Q: The target is a PqqD family protein from a Xanthomonadales bacterium: MAIGEVNQGGCFELLPGVVWQPLDDGVMLLDTAKGQYFELNPSGSRMFELLLRESSVAAVAERLLIEFDTDLAQLRPDLDALIEELEQAALIRPVRPAESRS

The starting binder is a nanobody: QVQLQESGGGLVQAGGSLRLSCAASGRTISPYVLGWYRQAPGKERELVATIDIYGTTNYADSVRGRFTIARDNAKNTVYLQMNSLNPEDTAVYYCNADSPVMRAGPDADYWGQGTQVTVSS

Modelled complex:
């Protein structure tokens, strides 16, 4: 079992108490405070991982265009929808510049 | 999480029309695939129509050409326009929201409580 680590380079970060782990065909996120589980499919899992790693949503989209046989018109609404779902579930939040260094 | 509430059901004569509404609260509907299902007495719940986040629709063969699903993300509402109704359309109609990429567990799909549609001959 591997627990994913939030890193400082991503455009989004996990909220406190949220953890995730890989599954056979995706990612599971756990809100440990509420005891709620969320399962992402393979494409959603990759989007999620890149949001935690890439410096911008645009950079996430560029990586996904390389990795998947799709175009920006299809990809960007999917990515935006996932961000909205993850934020509404209180799993991620945008990284604010400069505050992470204080 | 998402709370769904259907409305617009009722009694209608064969050949008539009804428009069902499903208002969502708690979360916006924009990232969800939305659907209408129905269940007649003694039968299993069956798919009627779906509409994805791109606006692409799919219909059961039994309703194609008569029913239209539409979403209004700004009003947080999904609709089912039902025309040329016949008695076989009599059922409880349920609204559903499902994510194409993320599933909440143990709380899976989001369902409304249903609205009765009765078509008299």
């Amino acid at each position: 079992m591997a627990i994913g680590e939030v890193n400082q380079g991503g455009c989004f970060e996990l909220l406190p108490g949220v953890v995730w782990q890989p599954l056979d065909d995706g990612v599971m996120l756990l809100d440990t405070a509420k005891g709620q589980y969320f399962e992402l499919n393979p494409s959603g899992s990759r989007m999620f991982e890149l949001l935690l790693r890439e410096s911008s949503v645009a950079a996430v989209a560029e990586r996904l265009l390389i990795e998947f046989d799709t175009d920006l018109a299809q990809l960007r609404p999917d990515l935006d929808a996932l961000i909205e779902e993850l934020e509404q579930a209180a799993l991620i939040r945008p990284v604010r510049p400069a505050e992470s260094r204080s | 999480q998402v709370q769904l509430q259907e409305s617009g059901g009722g009694l209608v004569q064969a050949g008539g029309s009804l428009r069902l509404s499903c208002a969502a609260s708690g979360r916006t509907i924009s990232p969800y695939v939305l659907g209408w299902y129905r269940q007649a007495p003694g039968k299993e719940r069956e798919l009627v129509a779906t509409i994805d986040i791109y606006g692409t629709t799919n219909y059961a063969d039994s309703v194609r050409g008569r029913f239209t699903i539409a979403r209004d993300n700004a009003k947080n509402t999904v609709y089912l326009q039902m025309n040329s109704l016949n008695p076989e359309d009599t059922a409880v109609y349920y609204c559903n929201a499902d994510s194409p990429v993320m599933r909440a567990g143990p709380d899976a799909d989001y369902w409304g409580q249903g609205t009765q549609v009765t078509v008299s001959s």

Where do they meet?

A: The site spans the target's Q36–L40 strand, the adjoining N41, and helical residues within P42–M47 and Q74–A89. All structures and binding effects here are computed, not measured. Numbering runs sequentially along each chain, not by an antibody scheme. Each round mutates the binder and is compared with the reference, the best design so far.

Q: The first mutation is I53→Y in CDR2, where isoleucine grazes target P77, D78 and A81. What happens?

A: Predicted binding is reduced, and no reliable pose emerges. The ring may be too bulky here.

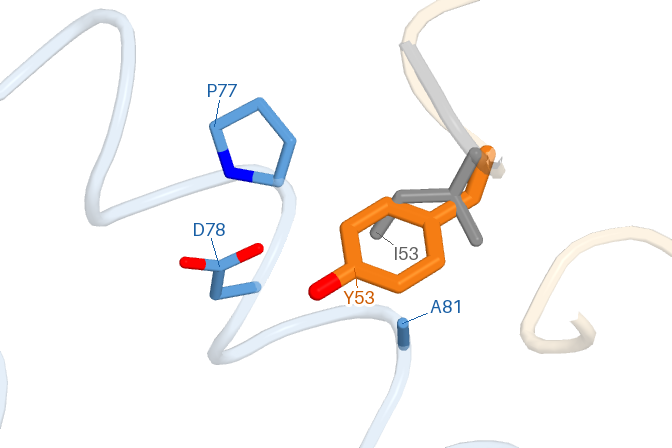
I53→Y overlaid on the earlier pose near P77, D78 and A81, with the old side chain gray, the new orange and target residues blue. Throughout, dashed lines are the polar contacts of just the one model drawn; the text goes by what most predictions agree on, which may be fewer bonds.

Q: What about P100→K in CDR3, where the backbone hydrogen-bonds to target N41?

A: The modelled interface improves, making this the reference. The bond persists. Binder I53 now packs against target P77 and binder V101 against G44, while binder R27 leaves A89. Removing proline's constraint may let the loop settle.

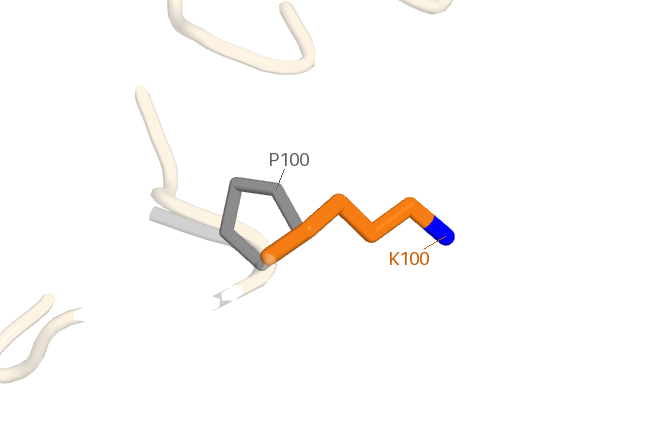
P100→K, with no target residue close enough to draw.

Q: CDR1's T28 hydrogen-bonds to target E84 and Q88. How does T28→I fare?

A: It is predicted to be very harmful, leaving no credible pose. Isoleucine lacks the hydroxyl that probably anchors this position.

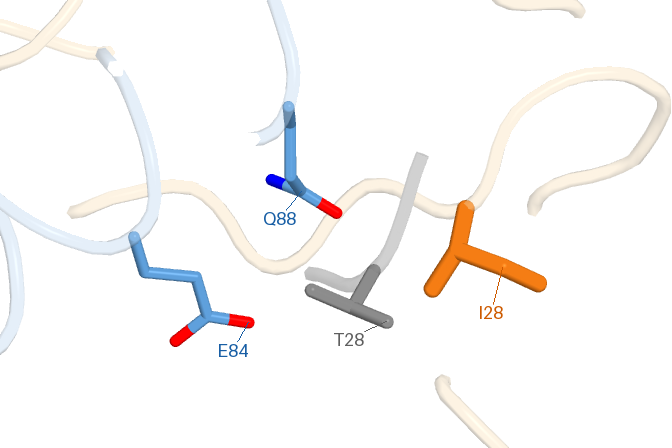
T28→I overlaid on the earlier pose, near E84 and Q88.

Q: Next come Y32→N and R103→I. Y32 in CDR1 brushes target E85, and R103 in CDR3 pairs backbones with target E39.

A: The modelled interface deteriorates sharply, with no dependable pose. Losing either the ring or the positive charge beside these acidic residues could be responsible.

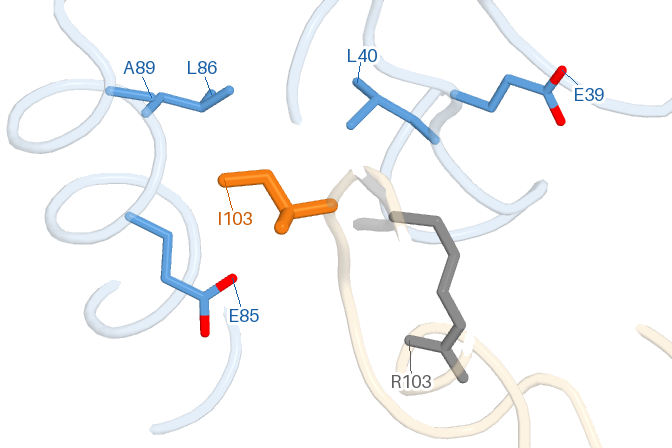
R103→I with E39, L40, E85, L86 and A89.

Q: And Y54→T with M102→F? Y54 in CDR2 lies against target Q74, P77 and D78, hydrogen-bonding to Q74 and D78. M102 in CDR3 packs against F38, L40 and E85.

A: The pair is far inferior by the score and cannot be placed confidently. Threonine probably cannot match tyrosine's reach, but this round does not separate the mutations.

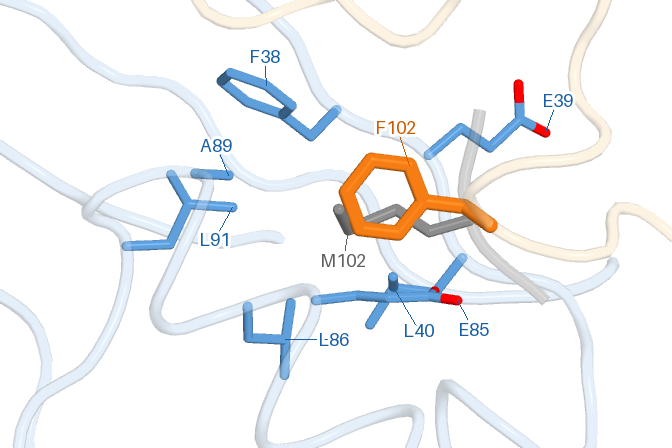
M102→F with F38, L40, E85, L86 and L91.

Q: What of V101→I with A104→P? V101 pairs backbones with target N41 and touches G44 and L82, while A104 rests on F38.

A: Predicted binding is greatly reduced, and the pose is uncertain. Proline might distort CDR3 along the target strand, though isoleucine could also contribute.

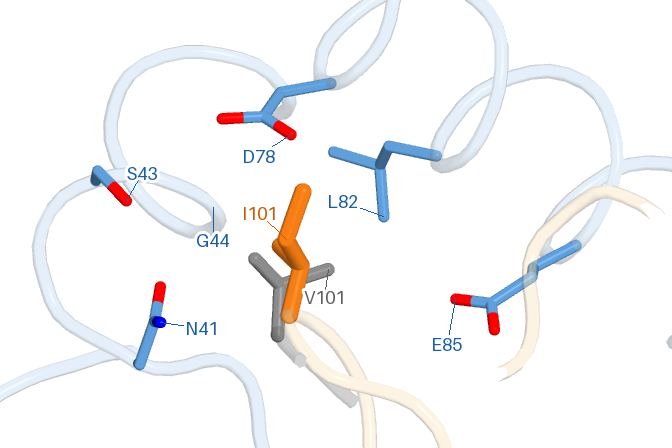
V101→I with N41, G44, D78 and L82.

Q: Then R27→I with R103→K? R27 in CDR1 leans on target Q88, and R103 has its backbone bond to E39.

A: Together they are predicted to be very harmful, with no trustworthy pose. Lysine keeps the charge at 103, so either arginine's particular shape matters there or losing R27 is costly.

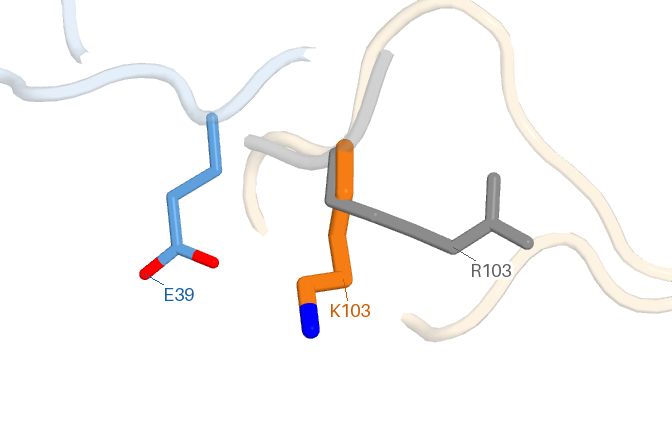
R103→K beside E39.

Q: S30 in CDR1 hydrogen-bonds to target E84. What does S30→D do?

A: The modelled interface deteriorates badly, and no convincing pose remains. Aspartate replaces a hydrogen-bond donor with a negative charge that likely repels E84.

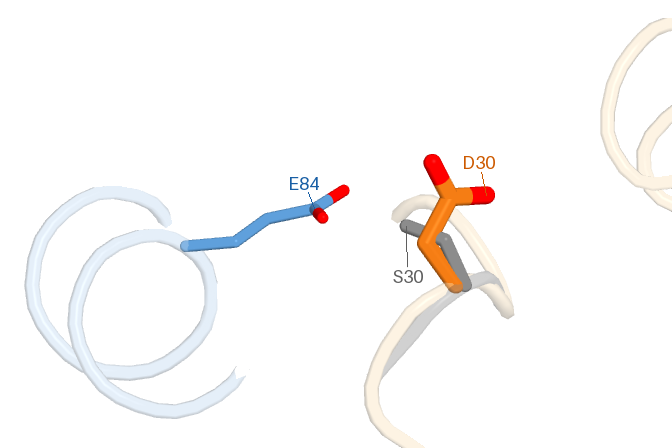
S30→D overlaid on the earlier pose, beside E84.

Q: What about V101→F, at the valine touching target N41, G44 and L82?

A: Predicted binding is improved, and this becomes the reference. F101 keeps the N41 backbone bond and the G44 and L82 contacts, and also reaches M47 and D78. The ring seems to fill space between the helices that valine leaves empty.

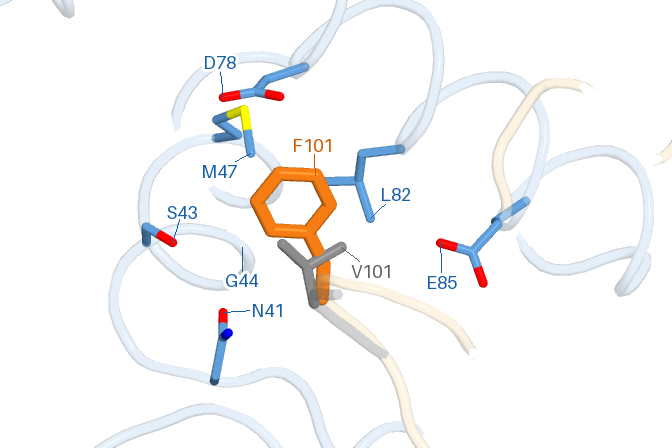
V101→F with N41, G44, M47, D78 and L82.

Q: Now T28→S with N58→D. T28 bonds to target E84 and Q88, while N58 in CDR2 has no lasting target contact.

A: Predicted binding is essentially unchanged, so the reference stays. S28 keeps the E84 bond and its backbone bond to Q88, losing only the side-chain bond to Q88. D58 makes no steady contact either.

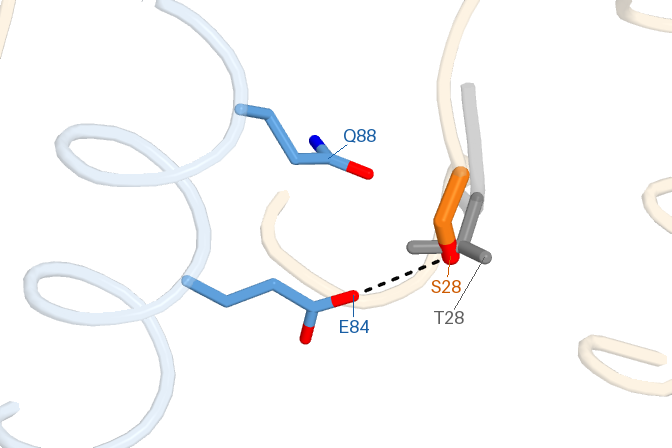
T28→S with E84 and Q88.

Q: How about S30→A with P31→F? S30 bonds to target E84, and P31 nestles against A81, E84 and E85.

A: This design is far inferior by the score, without a reliable pose. It both removes a hydroxyl and puts a large ring against the helix, and either might disrupt CDR1.

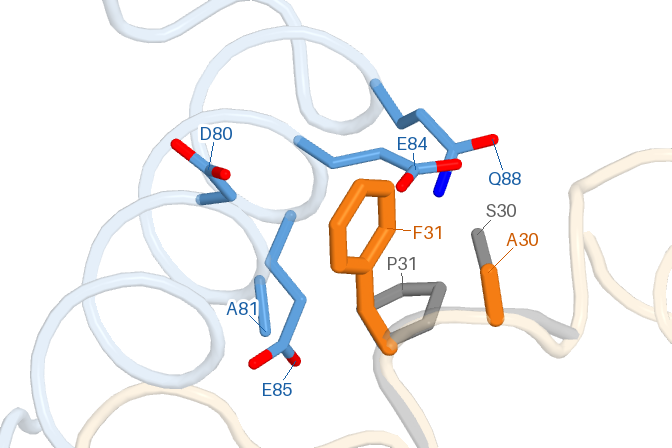
S30→A and P31→F overlaid on the earlier pose, near A81, E84 and E85.

Q: And T28→S alone, at the threonine bonded to target E84 and Q88?

A: It is predicted to be harmless but brings no gain, and is not kept. The E84 bond and the backbone bond to Q88 again survive. Given the isoleucine result, the hydroxyl appears to matter more than the methyl.

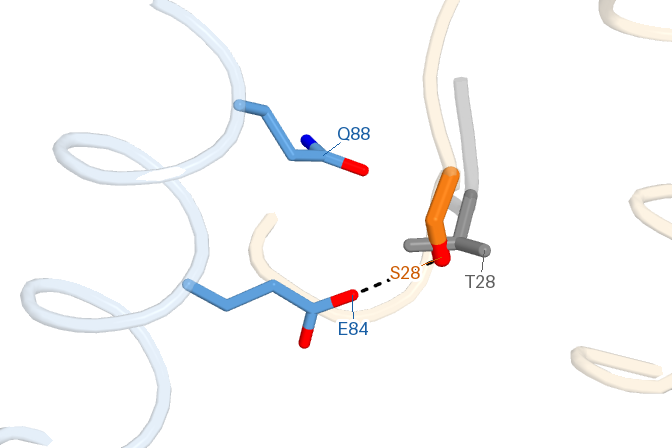
T28→S alone, beside E84 and Q88.

Q: D107 in CDR3 has no stable contact with the target. What follows from D107→E?

A: Predicted binding is about the same, and the reference holds. The longer acid also finds no steady partner, which may be why.

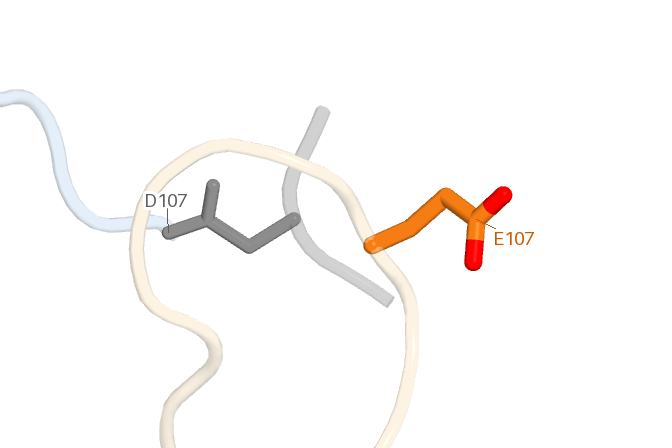
D107→E with the old binder overlaid on the new pose and no target residue close enough to draw.

Q: What about M102→F with D107→E? M102 now touches target F38, L40, E85 and L86, and D107 has no steady partner.

A: The pair is predicted to be helpful, and both enter the reference. F102 keeps those contacts and adds L91. E107 packs against F38 and A89, though near the like charge of E85. Binder R103 gains salt bridges to target D25 and E39, while binder A104 leaves F38 and G105 loses its backbone bond to Y37.

Since D107→E alone is neutral, the ring's fit in this hydrophobic patch probably drives the gain, although the two may cooperate. That also casts suspicion on Y54→T in the earlier pairing.

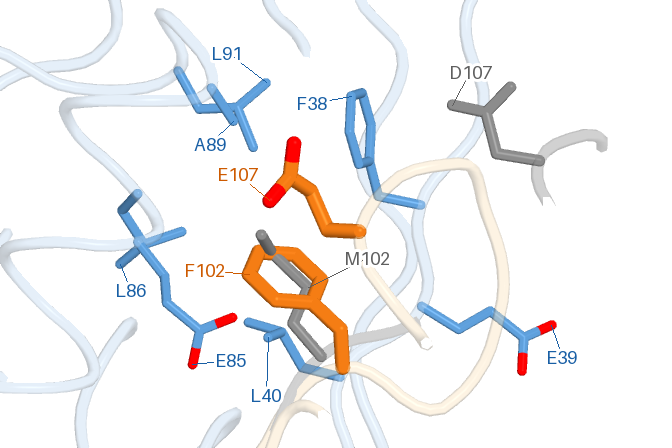
M102→F and D107→E with F38, L40, E85, L86, A89 and L91.

Q: F101 contacts target N41, G44, M47, D78 and L82. How does F101→W compare?

A: Predicted binding is greatly reduced. W101 has the same partners, and binder K100 stops packing against D78. The contacts do little to explain so large a drop, but tryptophan may be too big to sit comfortably.

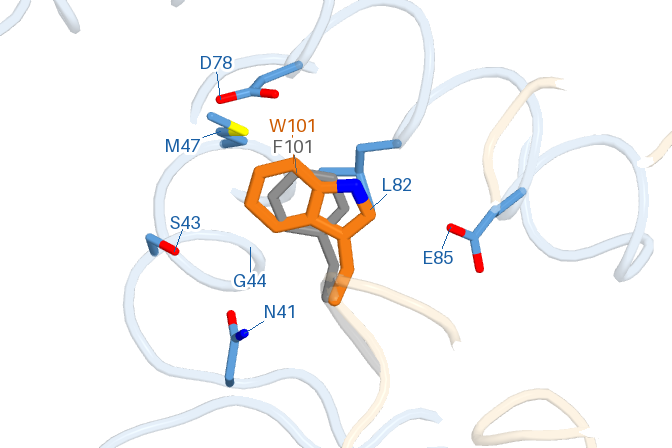
F101→W with N41, G44, M47, D78 and L82.

Q: Next are A104→S and G105→A. A104 now touches target E39 and pairs backbones with it, while G105 skims Y37 and F38.

A: The modelled interface deteriorates. S104 keeps the backbone bond but not the packing, and A105 settles on F38. Binder R103 loses contact with target L40, and binder E107 moves away from F38 and E85. Either mutation may shift the loop.

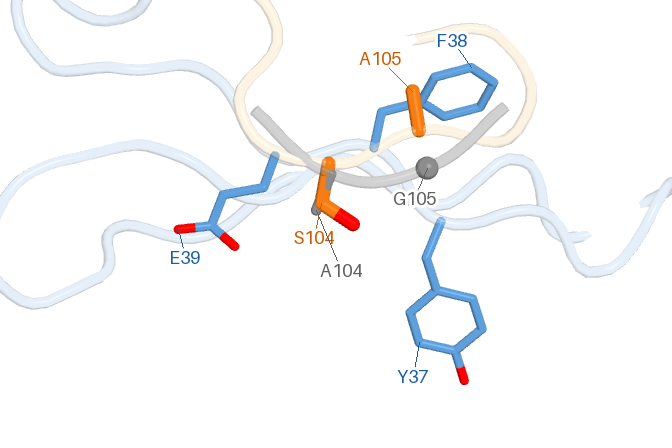
A104→S and G105→A with Y37, F38 and E39.

Q: And F101→G, at the ring lying against target G44, M47, D78 and L82?

A: It is predicted to be very harmful, and no firm pose is found. Glycine presumably empties the pocket and loosens the loop.

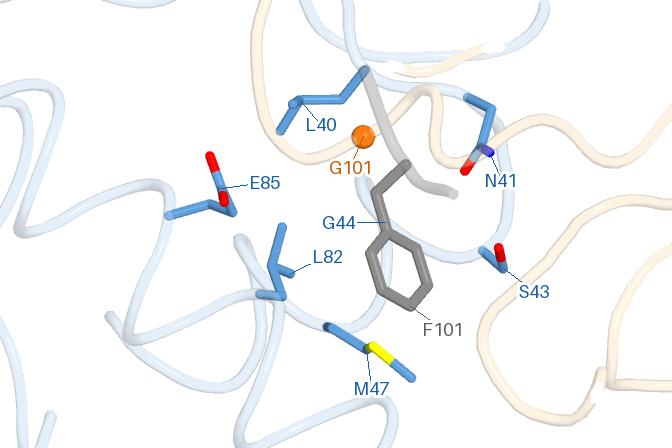
F101→G with N41, G44, M47 and L82.

Q: R27 rests on target Q88 and hydrogen-bonds to its backbone. What about R27→W?

A: The variant is inferior by the score. W27 only grazes Q88, and binder A104 stops packing against target E39. The rigid ring seems unable to reproduce arginine's reach and hydrogen bond.

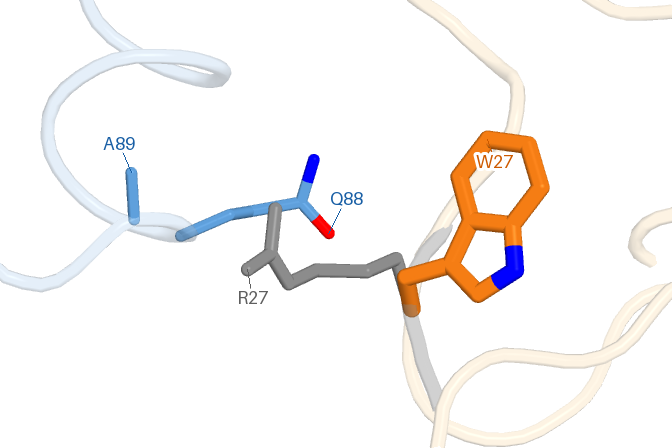
R27→W with Q88 and A89.

Q: Which design is best overall?

A: The one carrying P100→K, V101→F, M102→F and D107→E. It is far superior to the start by the score, and its modelled interface is moderately confident.

Its sequence is: QVQLQESGGGLVQAGGSLRLSCAASGRTISPYVLGWYRQAPGKERELVATIDIYGTTNYADSVRGRFTIARDNAKNTVYLQMNSLNPEDTAVYYCNADSKFFRAGPEADYWGQGTQVTVSS

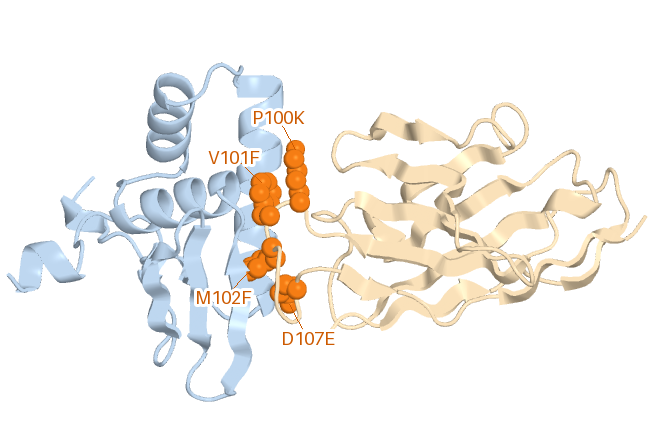
The final complex, with the target pale blue, the binder pale orange and side chains that differ from the start as orange spheres.

Q: What does this target want from a binder?

A: The predictions favor a CDR3 that pairs its backbone with target E39 and N41 and presents two phenylalanines: F101 toward M47 and L82, and F102 toward F38, L40, L86 and L91. Positive residues flank them, with binder K100 forming a salt bridge to target D78 in the final model, and R103 to D25 and E39.

Along the acidic helix, they favor small hydroxyl residues: threonine or serine at binder 28 and serine at 30 for target E84, and the untested S99 for E85. Binder R27 suits target Q88. Binder P31, Y54, A104 and G105 also seem worth keeping, though they change only in pairs.

They disfavor tryptophan or glycine at binder 101, aspartate at 30, isoleucine at 28, and bulky rings at 27 or 53.